# Shaping an antibody around a carrier domain's serine

A serine at the tip of a helix is the landmark of this site, with a glycine-containing loop on one side and hydrophobic and acidic side chains nearby. It belongs to the target, a carrier domain-containing protein from Persicobacteraceae. Nothing here was made or assayed: structures and outcomes alike are computed.

Target sequence: MSPYYEKIKSILVGLKVAEDTIRPEADLINDLGLSSVDVVDLIFSIEAAYDLKIPEEEIHNLLTIKDLEAYIKNNVSLYHREH

Starting antibody Fv: VH: EVQLVESGGGLVQPGGSLRLSCAASGFTSSIYIMHWVRQAPGKGLEWVASIRSNGARTYYADSVKGRFTISADTSKNTAYLQMNSLRAEDTAVYYCARLVQPSTKKLLFKFYWGQGTLVTVSS VL: DIQMTQSPSSLSASVGDRVTITCRASQSILSFLAWYQQKPGKAPKLLIYSASNLQSGVPSRFSGSRSGTDFTLTISSLQPEDFATYYCQQQLKAESTFGQGTKVEIK

Backbone model:
Amino acid sequence: MSPYYEKIKSILVGLKVAEDTIRPEADLINDLGLSSVDVVDLIFSIEAAYDLKIPEEEIHNLLTIKDLEAYIKNNVSLYHREH
Amino acid sequence: EVQLVESGGGLVQPGGSLRLSCAASGFTSSIYIMHWVRQAPGKGLEWVASIRSNGARTYYADSVKGRFTISADTSKNTAYLQMNSLRAEDTAVYYCARLVQPSTKKLLFKFYWGQGTLVTVSS
Amino acid sequence: DIQMTQSPSSLSASVGDRVTITCRASQSILSFLAWYQQKPGKAPKLLIYSASNLQSGVPSRFSGSRSGTDFTLTISSLQPEDFATYYCQQQLKAESTFGQGTKVEIK
Repeated sequence: MSPYYEKIKSILVGLKVAEDTIRPEADLINDLGLSSVDVVDLIFSIEAAYDLKIPEEEIHNLLTIKDLEAYIKNNVSLYHREH
Repeated sequence: EVQLVESGGGLVQPGGSLRLSCAASGFTSSIYIMHWVRQAPGKGLEWVASIRSNGARTYYADSVKGRFTISADTSKNTAYLQMNSLRAEDTAVYYCARLVQPSTKKLLFKFYWGQGTLVTVSS
Repeated sequence: DIQMTQSPSSLSASVGDRVTITCRASQSILSFLAWYQQKPGKAPKLLIYSASNLQSGVPSRFSGSRSGTDFTLTISSLQPEDFATYYCQQQLKAESTFGQGTKVEIK
């Protein structure tokens, strides 16, 4: 599993998500049981971990763990390339 | 078809107890967020309690803390509200509501609501 | 807790009027707000979820919009069946608080 996936998993365990429900295709609400505030806390923790700013409009595209992982990969790589 | 059915309401004296149930059917996920919301006669809607169905997170309104306990039994697809030390101001219709992600394309939230169950706390 | 300030508390309007109801959140709730219609003796009926998404089966005269922490429910042309009480609900926090309600009455 990627380091981005493992970081997302670590944050979710801190939010008391059952570890056996955590998988790339898991829906944040319907499979993991996150509330809206849990999703916001997850987003904030990702921003802090990777020094990112996720625009509010992009949050609506982040339905699964896989979506989060892809966003991080694309935006961390893009940032480093520009520097 | 998804459905939420509340039960367990009734007439109870002040200081008494009741246990409400919210039975779910047609939902596929075993982990979810459930809310209890109440409405006193002639009044607005008031959130009461919330639970992640595995019990990992529970939340209570200040007006019910220490008196009400929310719980869930995922094997029965049922959430519960144990109401102790009931007061006249707890008289209301109690609704359960379940948070869902309705879309495969955008992160959106909505609640499905039950029909409600009446609790009357009176001497 | 997030306070939801709903206004007006009541209004009188005629069939065909444009009606606007507002809710202000005491802090950012992103787009996580729902609007409900409630008639006496009935459970609340979902109209709008996530600020601007029309629930299936709700007439297109209902719409929702957001500007920062200010949220608006609009009925473009009021119909006789629209006389009811309307509530907003913030859905950001587990304490899913509601506005105080707006009663819409026929003039």

Residues are numbered sequentially along each chain, not by an antibody scheme. Antibody residues are labelled heavy or light.

At the start, both chains meet at that serine, target Ser36. The heavy chain covers the preceding loop and reaches target His60, while the light chain touches target Val37, Val40 and Glu56. Each mutant is built on, and compared with, the best design so far.

## Heavy I31Y and heavy L107Y

For this pair, predicted binding to the target is lower. Heavy Ile31 only grazes the target, but heavy Leu107 in CDR-H3 rests on target Ile59 and His60 and hydrogen-bonds to the latter. The mutant has no reliable pose, so its contacts are unknown.

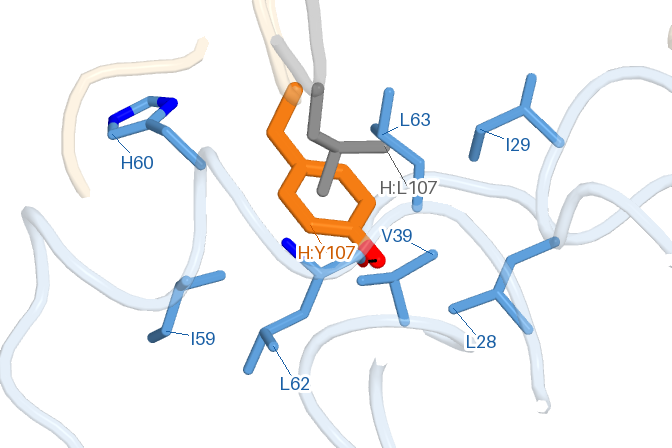
Heavy L107Y near target Ile29, Ile59 and His60, with the old side chain gray, the new one orange and target residues blue. Here and below, any dashes link polar atoms that lie close in one sampled model; some don't hold up in repeat predictions, and the text doesn't count them.

## Heavy Y32F and light L30Y

With these substitutions, the predicted strength of binding grows, and both are carried forward. In CDR-L1, light Leu30 touches only target Glu56, whereas tyrosine also covers Val40 and Ile59, plausibly a better fit to this partly hydrophobic patch. Heavy Phe32 makes no consistent contact, though heavy Asn54 gains hydrogen bonds to target Ala18 and Thr21. The credit cannot be divided from this mutant alone.

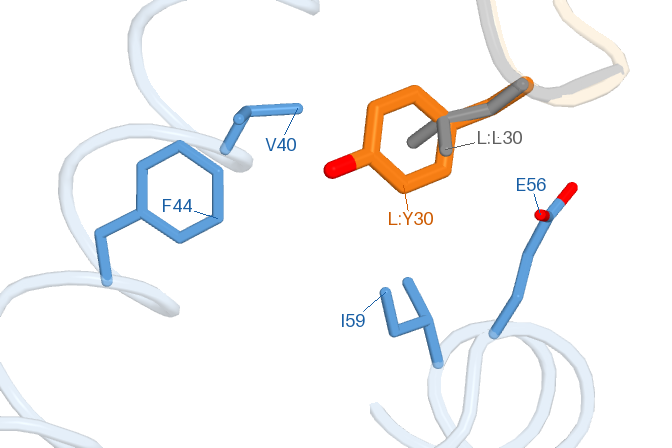
Light L30Y beside target Val40, Phe44, Glu56 and Ile59.

## Heavy F109L

For heavy F109L, modelled binding probably stays about the same, and the best design so far stands. Leucine lies against target Ile29 and Ser36 just as phenylalanine does, suggesting that this CDR-H3 position does not require a ring.

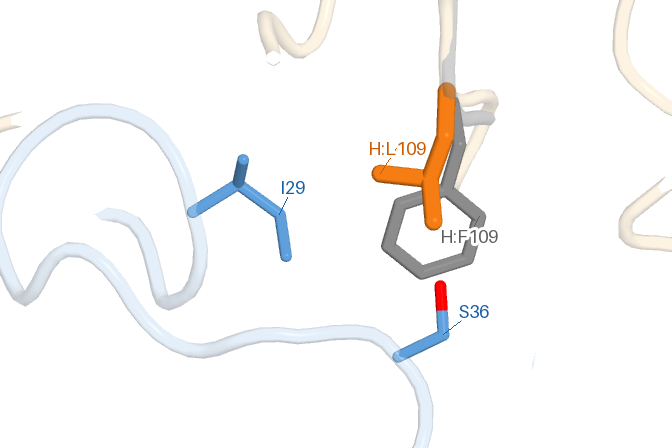
Heavy F109L beside target Ile29 and Ser36.

## Heavy V100L and light L92I

The antibody bearing these substitutions is predicted to engage the target about as tightly as the best design so far, and neither is kept. Heavy position 100 remains peripheral. Light Ile92 still touches target Val40 but loses leucine's packing on Ser36 and backbone hydrogen bond with Val37, at no evident net cost.

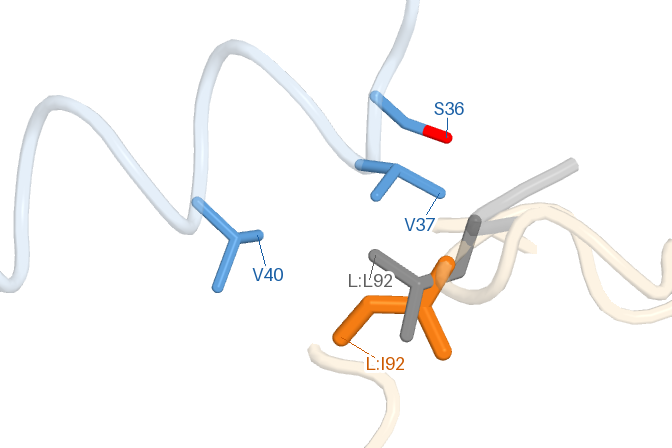
Light L92I beside target Ser36, Val37 and Val40.

## Heavy L107S

For heavy L107S, computed binding is lower. Leucine spans target Ile29, Ile59 and His60, while serine holds no lasting contact. Even the backbone hydrogen bond with His60 disappears, so the larger side chain probably helps seat the loop.

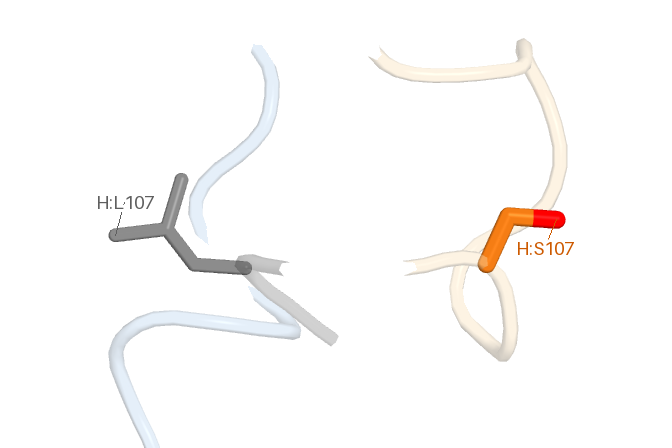
Heavy L107S, with the old binder laid onto the new pose and no target residue close enough to draw.

## Heavy Q101G

For this variant, the predicted strength of binding persists, and glutamine stays. Glycine gives up packing on target Ile29 and Asn30 but retains the hydrogen bond to Asn30, which comes from the antibody's backbone. New contacts from heavy Leu107 and Phe109 may compensate.

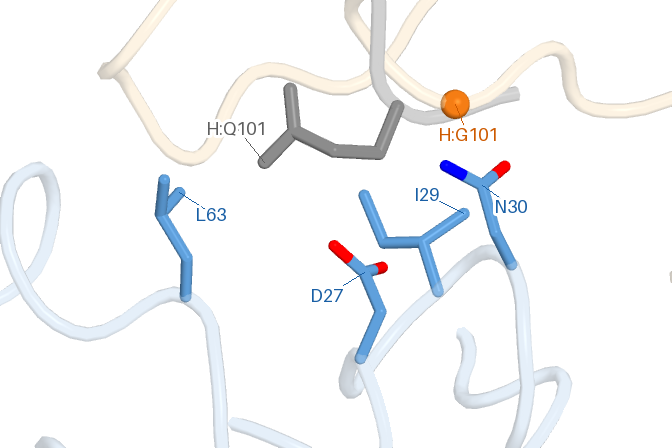
Heavy Q101G near target Asp27, Ile29 and Asn30.

## Heavy S29D

With heavy S29D, modelled binding probably deteriorates. This CDR-H1 serine hydrogen-bonds to the backbone of target Asn30, whereas aspartate merely rests against that residue. A carboxylate cannot donate a hydrogen bond as a hydroxyl can, and nearby target Asp31 may repel it.

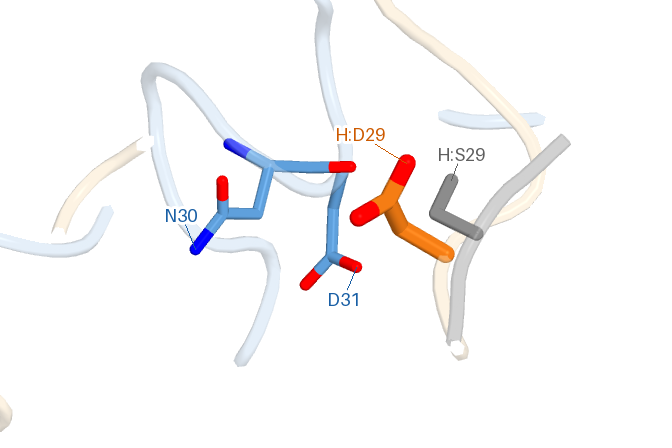
Heavy S29D beside target Asn30 and Asp31.

## Heavy I31G and heavy F109Y

This mutant is expected to engage the target less tightly than the best design so far. Glycine loses heavy Ile31's packing on target Thr21, while heavy Tyr109 keeps phenylalanine's contacts. Heavy Arg52 and Arg57 also lose hydrogen bonds to the target backbone. Either substitution could be responsible.

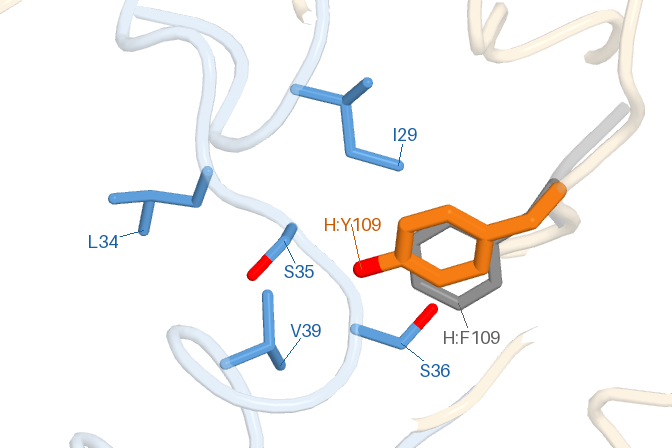
Heavy F109Y near target Ile29, Ser35 and Ser36.

## Heavy R57P and heavy L107F

For this pair, predicted binding is far lower. Proline removes heavy Arg57's hydrogen bond to the backbone of target Leu15, and heavy Asn54 lets go of target Val17, Ala18 and Thr21. Heavy Phe107 preserves leucine's contacts and adds target Val39. A distorted CDR-H2 is therefore the likelier cause, though unproven.

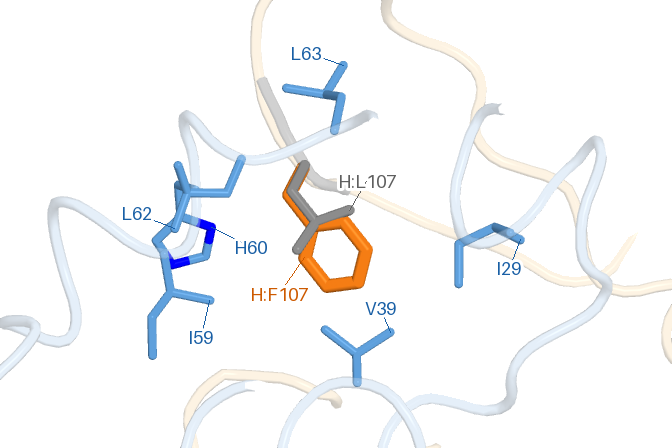
Heavy L107F among target Ile29, Val39, Ile59 and His60.

## Heavy G55Q and heavy Q101R

Here the computed strength of binding shrinks. Heavy Gln55 gains packing on target Lys16, and heavy Arg101 trades the backbone hydrogen bond to target Asn30 for a salt bridge with Asp27. Meanwhile, heavy Arg52 and Asn54 lose backbone hydrogen bonds to the target. Glycine may permit a CDR-H2 turn that glutamine strains.

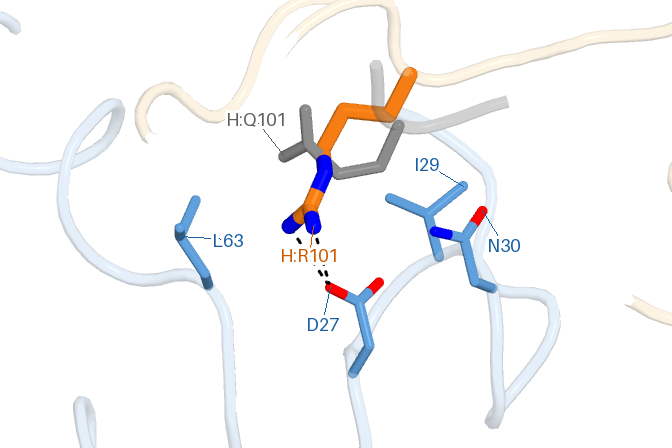
Heavy Q101R near target Asp27, Ile29 and Asn30.

## Heavy F109L and light Y30N

With these substitutions, modelled binding probably weakens. Heavy Leu109 again matches phenylalanine's contacts, but light Asn30 touches only target Glu56, abandoning Val40 and Ile59. Because heavy F109L alone is neutral, the missing tyrosine is the likely cause.

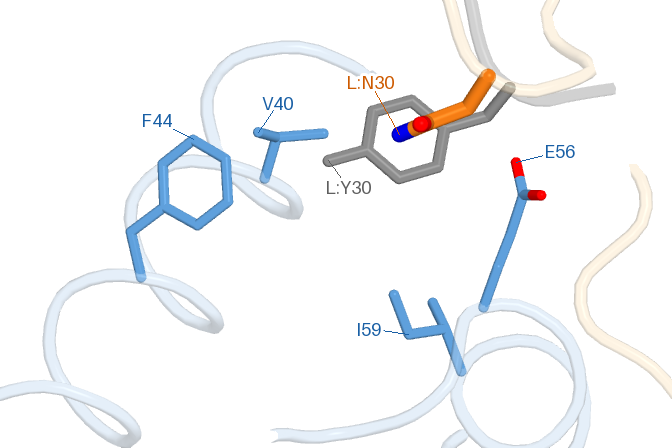
Light Y30N near target Val40, Glu56 and Ile59.

## Light Y30E

The antibody bearing light Y30E is predicted to hold the target less tightly than the best design so far. Glutamate forfeits tyrosine's packing and brings a negative charge close to target Glu56. A new hydrogen bond from light Ser31 to that residue apparently cannot make up the difference.

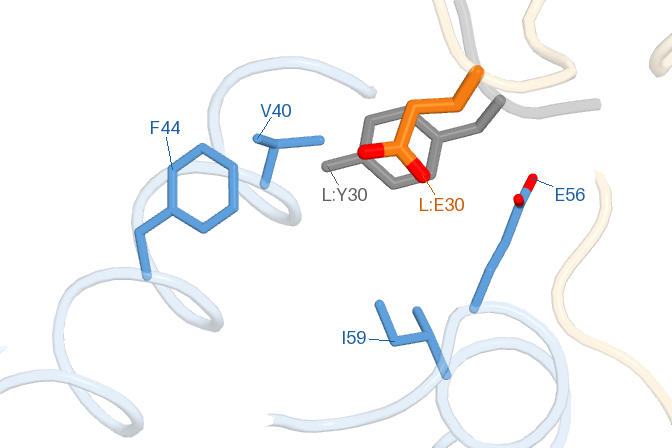
Light Y30E near target Val40, Glu56 and Ile59.

## Heavy I33F

For heavy I33F, predicted binding is far higher, and this becomes the best design so far. In CDR-H1, isoleucine touches target Gly33, Leu34 and Ser35, while phenylalanine packs on Ser35 alone. Light Leu92 gains a backbone hydrogen bond to target Ser36, but other contacts vanish. The ring may fit the loop more snugly, although the contacts do not explain so large a gain.

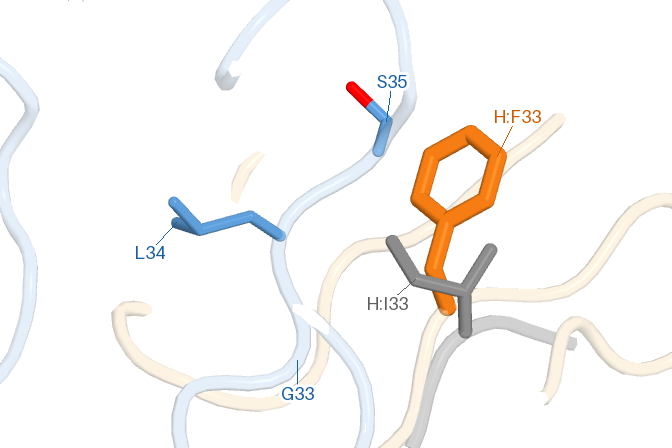
Heavy I33F beside target Gly33, Leu34 and Ser35.

## Heavy L99F and heavy F109Y

For this variant, the expected strength of binding shrinks sharply. In CDR-H3, heavy Phe99 keeps leucine's contact with target Ser35 but loses Ile29. Heavy Tyr109 adds hydrogen bonds to the backbone of target Ser35 and Ser36. Enlarging both side chains may crowd this spot, but their effects cannot be separated.

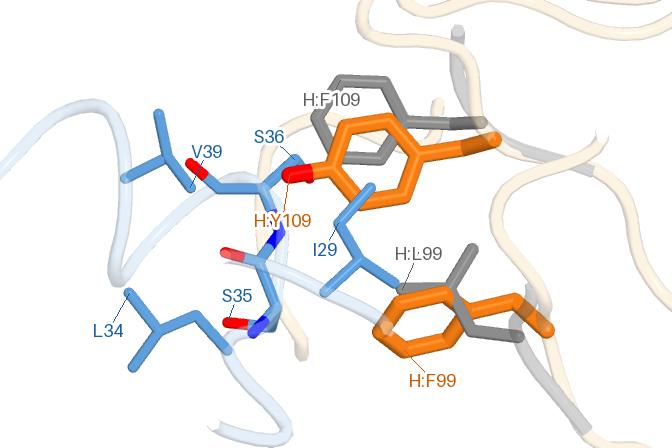
Heavy F109Y and heavy L99F around target Ile29, Ser35 and Ser36.

## Heavy F33I and heavy S103A

With this pair, modelled binding probably deteriorates greatly. Heavy Ile33 regains target Gly33 and Leu34, while heavy Arg57 loses its salt bridge with target Asp38. Heavy Ser103 only brushes target Leu63, and alanine makes no stable contact. Undoing heavy I33F plausibly accounts for most of the drop.

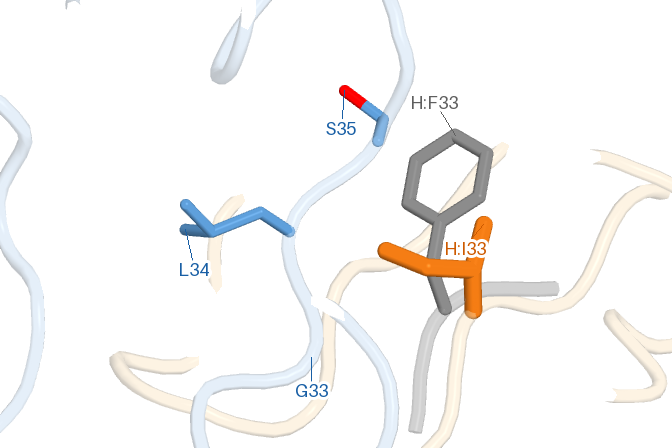
Heavy F33I beside target Gly33, Leu34 and Ser35.

## Heavy N54D and heavy L107D

This mutant is predicted to engage the target far less tightly than the best design so far. No dependable pose emerges, so any explanation is tentative. Heavy Asn54 hydrogen-bonds to target Thr21 and the backbone of Ala18 and Leu32, and aspartate lacks its donor group. At heavy position 107, a charge replaces the leucine that covers target Ile29 and His60.

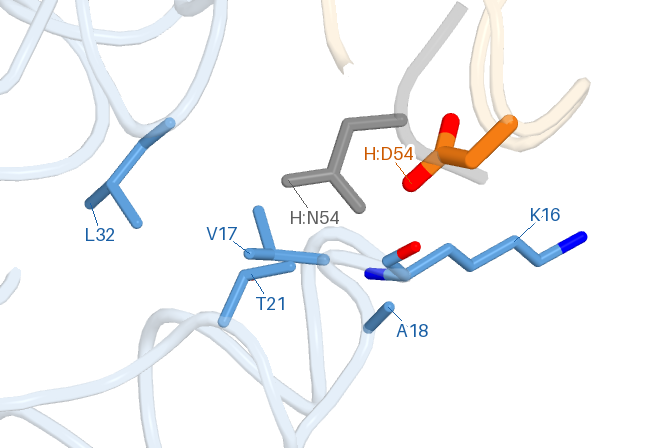
Heavy N54D near target Val17, Ala18, Thr21 and Leu32, with the variant laid onto the earlier design's pose.

## Heavy F32L and heavy L107R

For these substitutions, computed binding is far lower. Heavy Arg107 keeps leucine's contacts and adds others, including hydrogen bonds to the backbone of target Leu62 and Leu63. Heavy position 32 scarcely meets the target in either form. The contacts do not explain the loss; burying a charge or losing a ring that supports CDR-H1 might.

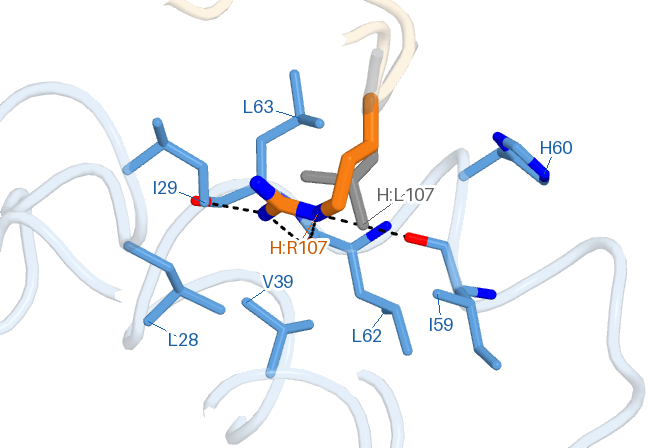
Heavy L107R among target Ile29, His60, Leu62 and Leu63.

## What this target wants from a binder

The best design overall carries heavy Y32F, heavy I33F and light L30Y. It is predicted to bind far better than the start, with moderate confidence in its modelled interface.

Final antibody Fv: VH: EVQLVESGGGLVQPGGSLRLSCAASGFTSSIFFMHWVRQAPGKGLEWVASIRSNGARTYYADSVKGRFTISADTSKNTAYLQMNSLRAEDTAVYYCARLVQPSTKKLLFKFYWGQGTLVTVSS VL: DIQMTQSPSSLSASVGDRVTITCRASQSIYSFLAWYQQKPGKAPKLLIYSASNLQSGVPSRFSGSRSGTDFTLTISSLQPEDFATYYCQQQLKAESTFGQGTKVEIK

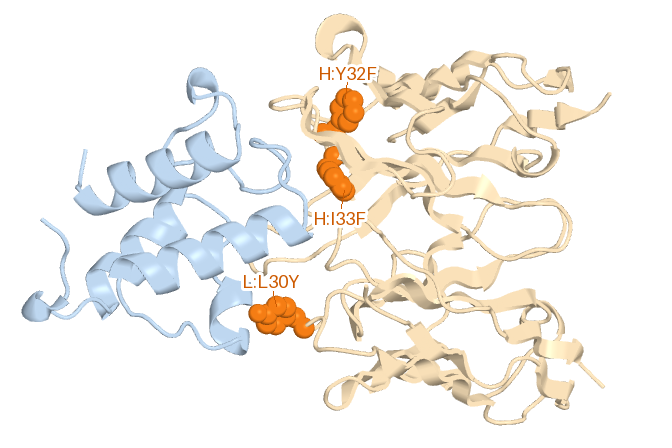
The final complex, with the target pale blue, the binder pale orange and side chains that differ from the start as orange spheres.

The predictions favor aromatic rings at two positions: heavy Phe33 against target Ser35, and light Tyr30 over target Val40 and Glu56. Around target Ile29, they favor hydrophobic side chains: leucine at heavy 99 and 107, and phenylalanine or leucine at heavy 109. Heavy 101 tolerates glycine, which preserves its backbone hydrogen bond.

The favored polar contacts are hydrogen bonds from heavy Ser29 and Asn54 to the target backbone, and from the backbone of light Gln91 and Leu92 to target Ser36 and Val37. Heavy Arg52 and Arg57 pair with target Asp38, and light Arg66 with target Glu56, though none of these arginines is tested alone.

The predictions argue against acidic residues at heavy 29 or light 30, and against serine at heavy 107 or asparagine at light 30. More tentatively, since the evidence comes from paired substitutions, they discourage charge at heavy 107, tyrosine at heavy 109 and disturbing the CDR-H2 turn.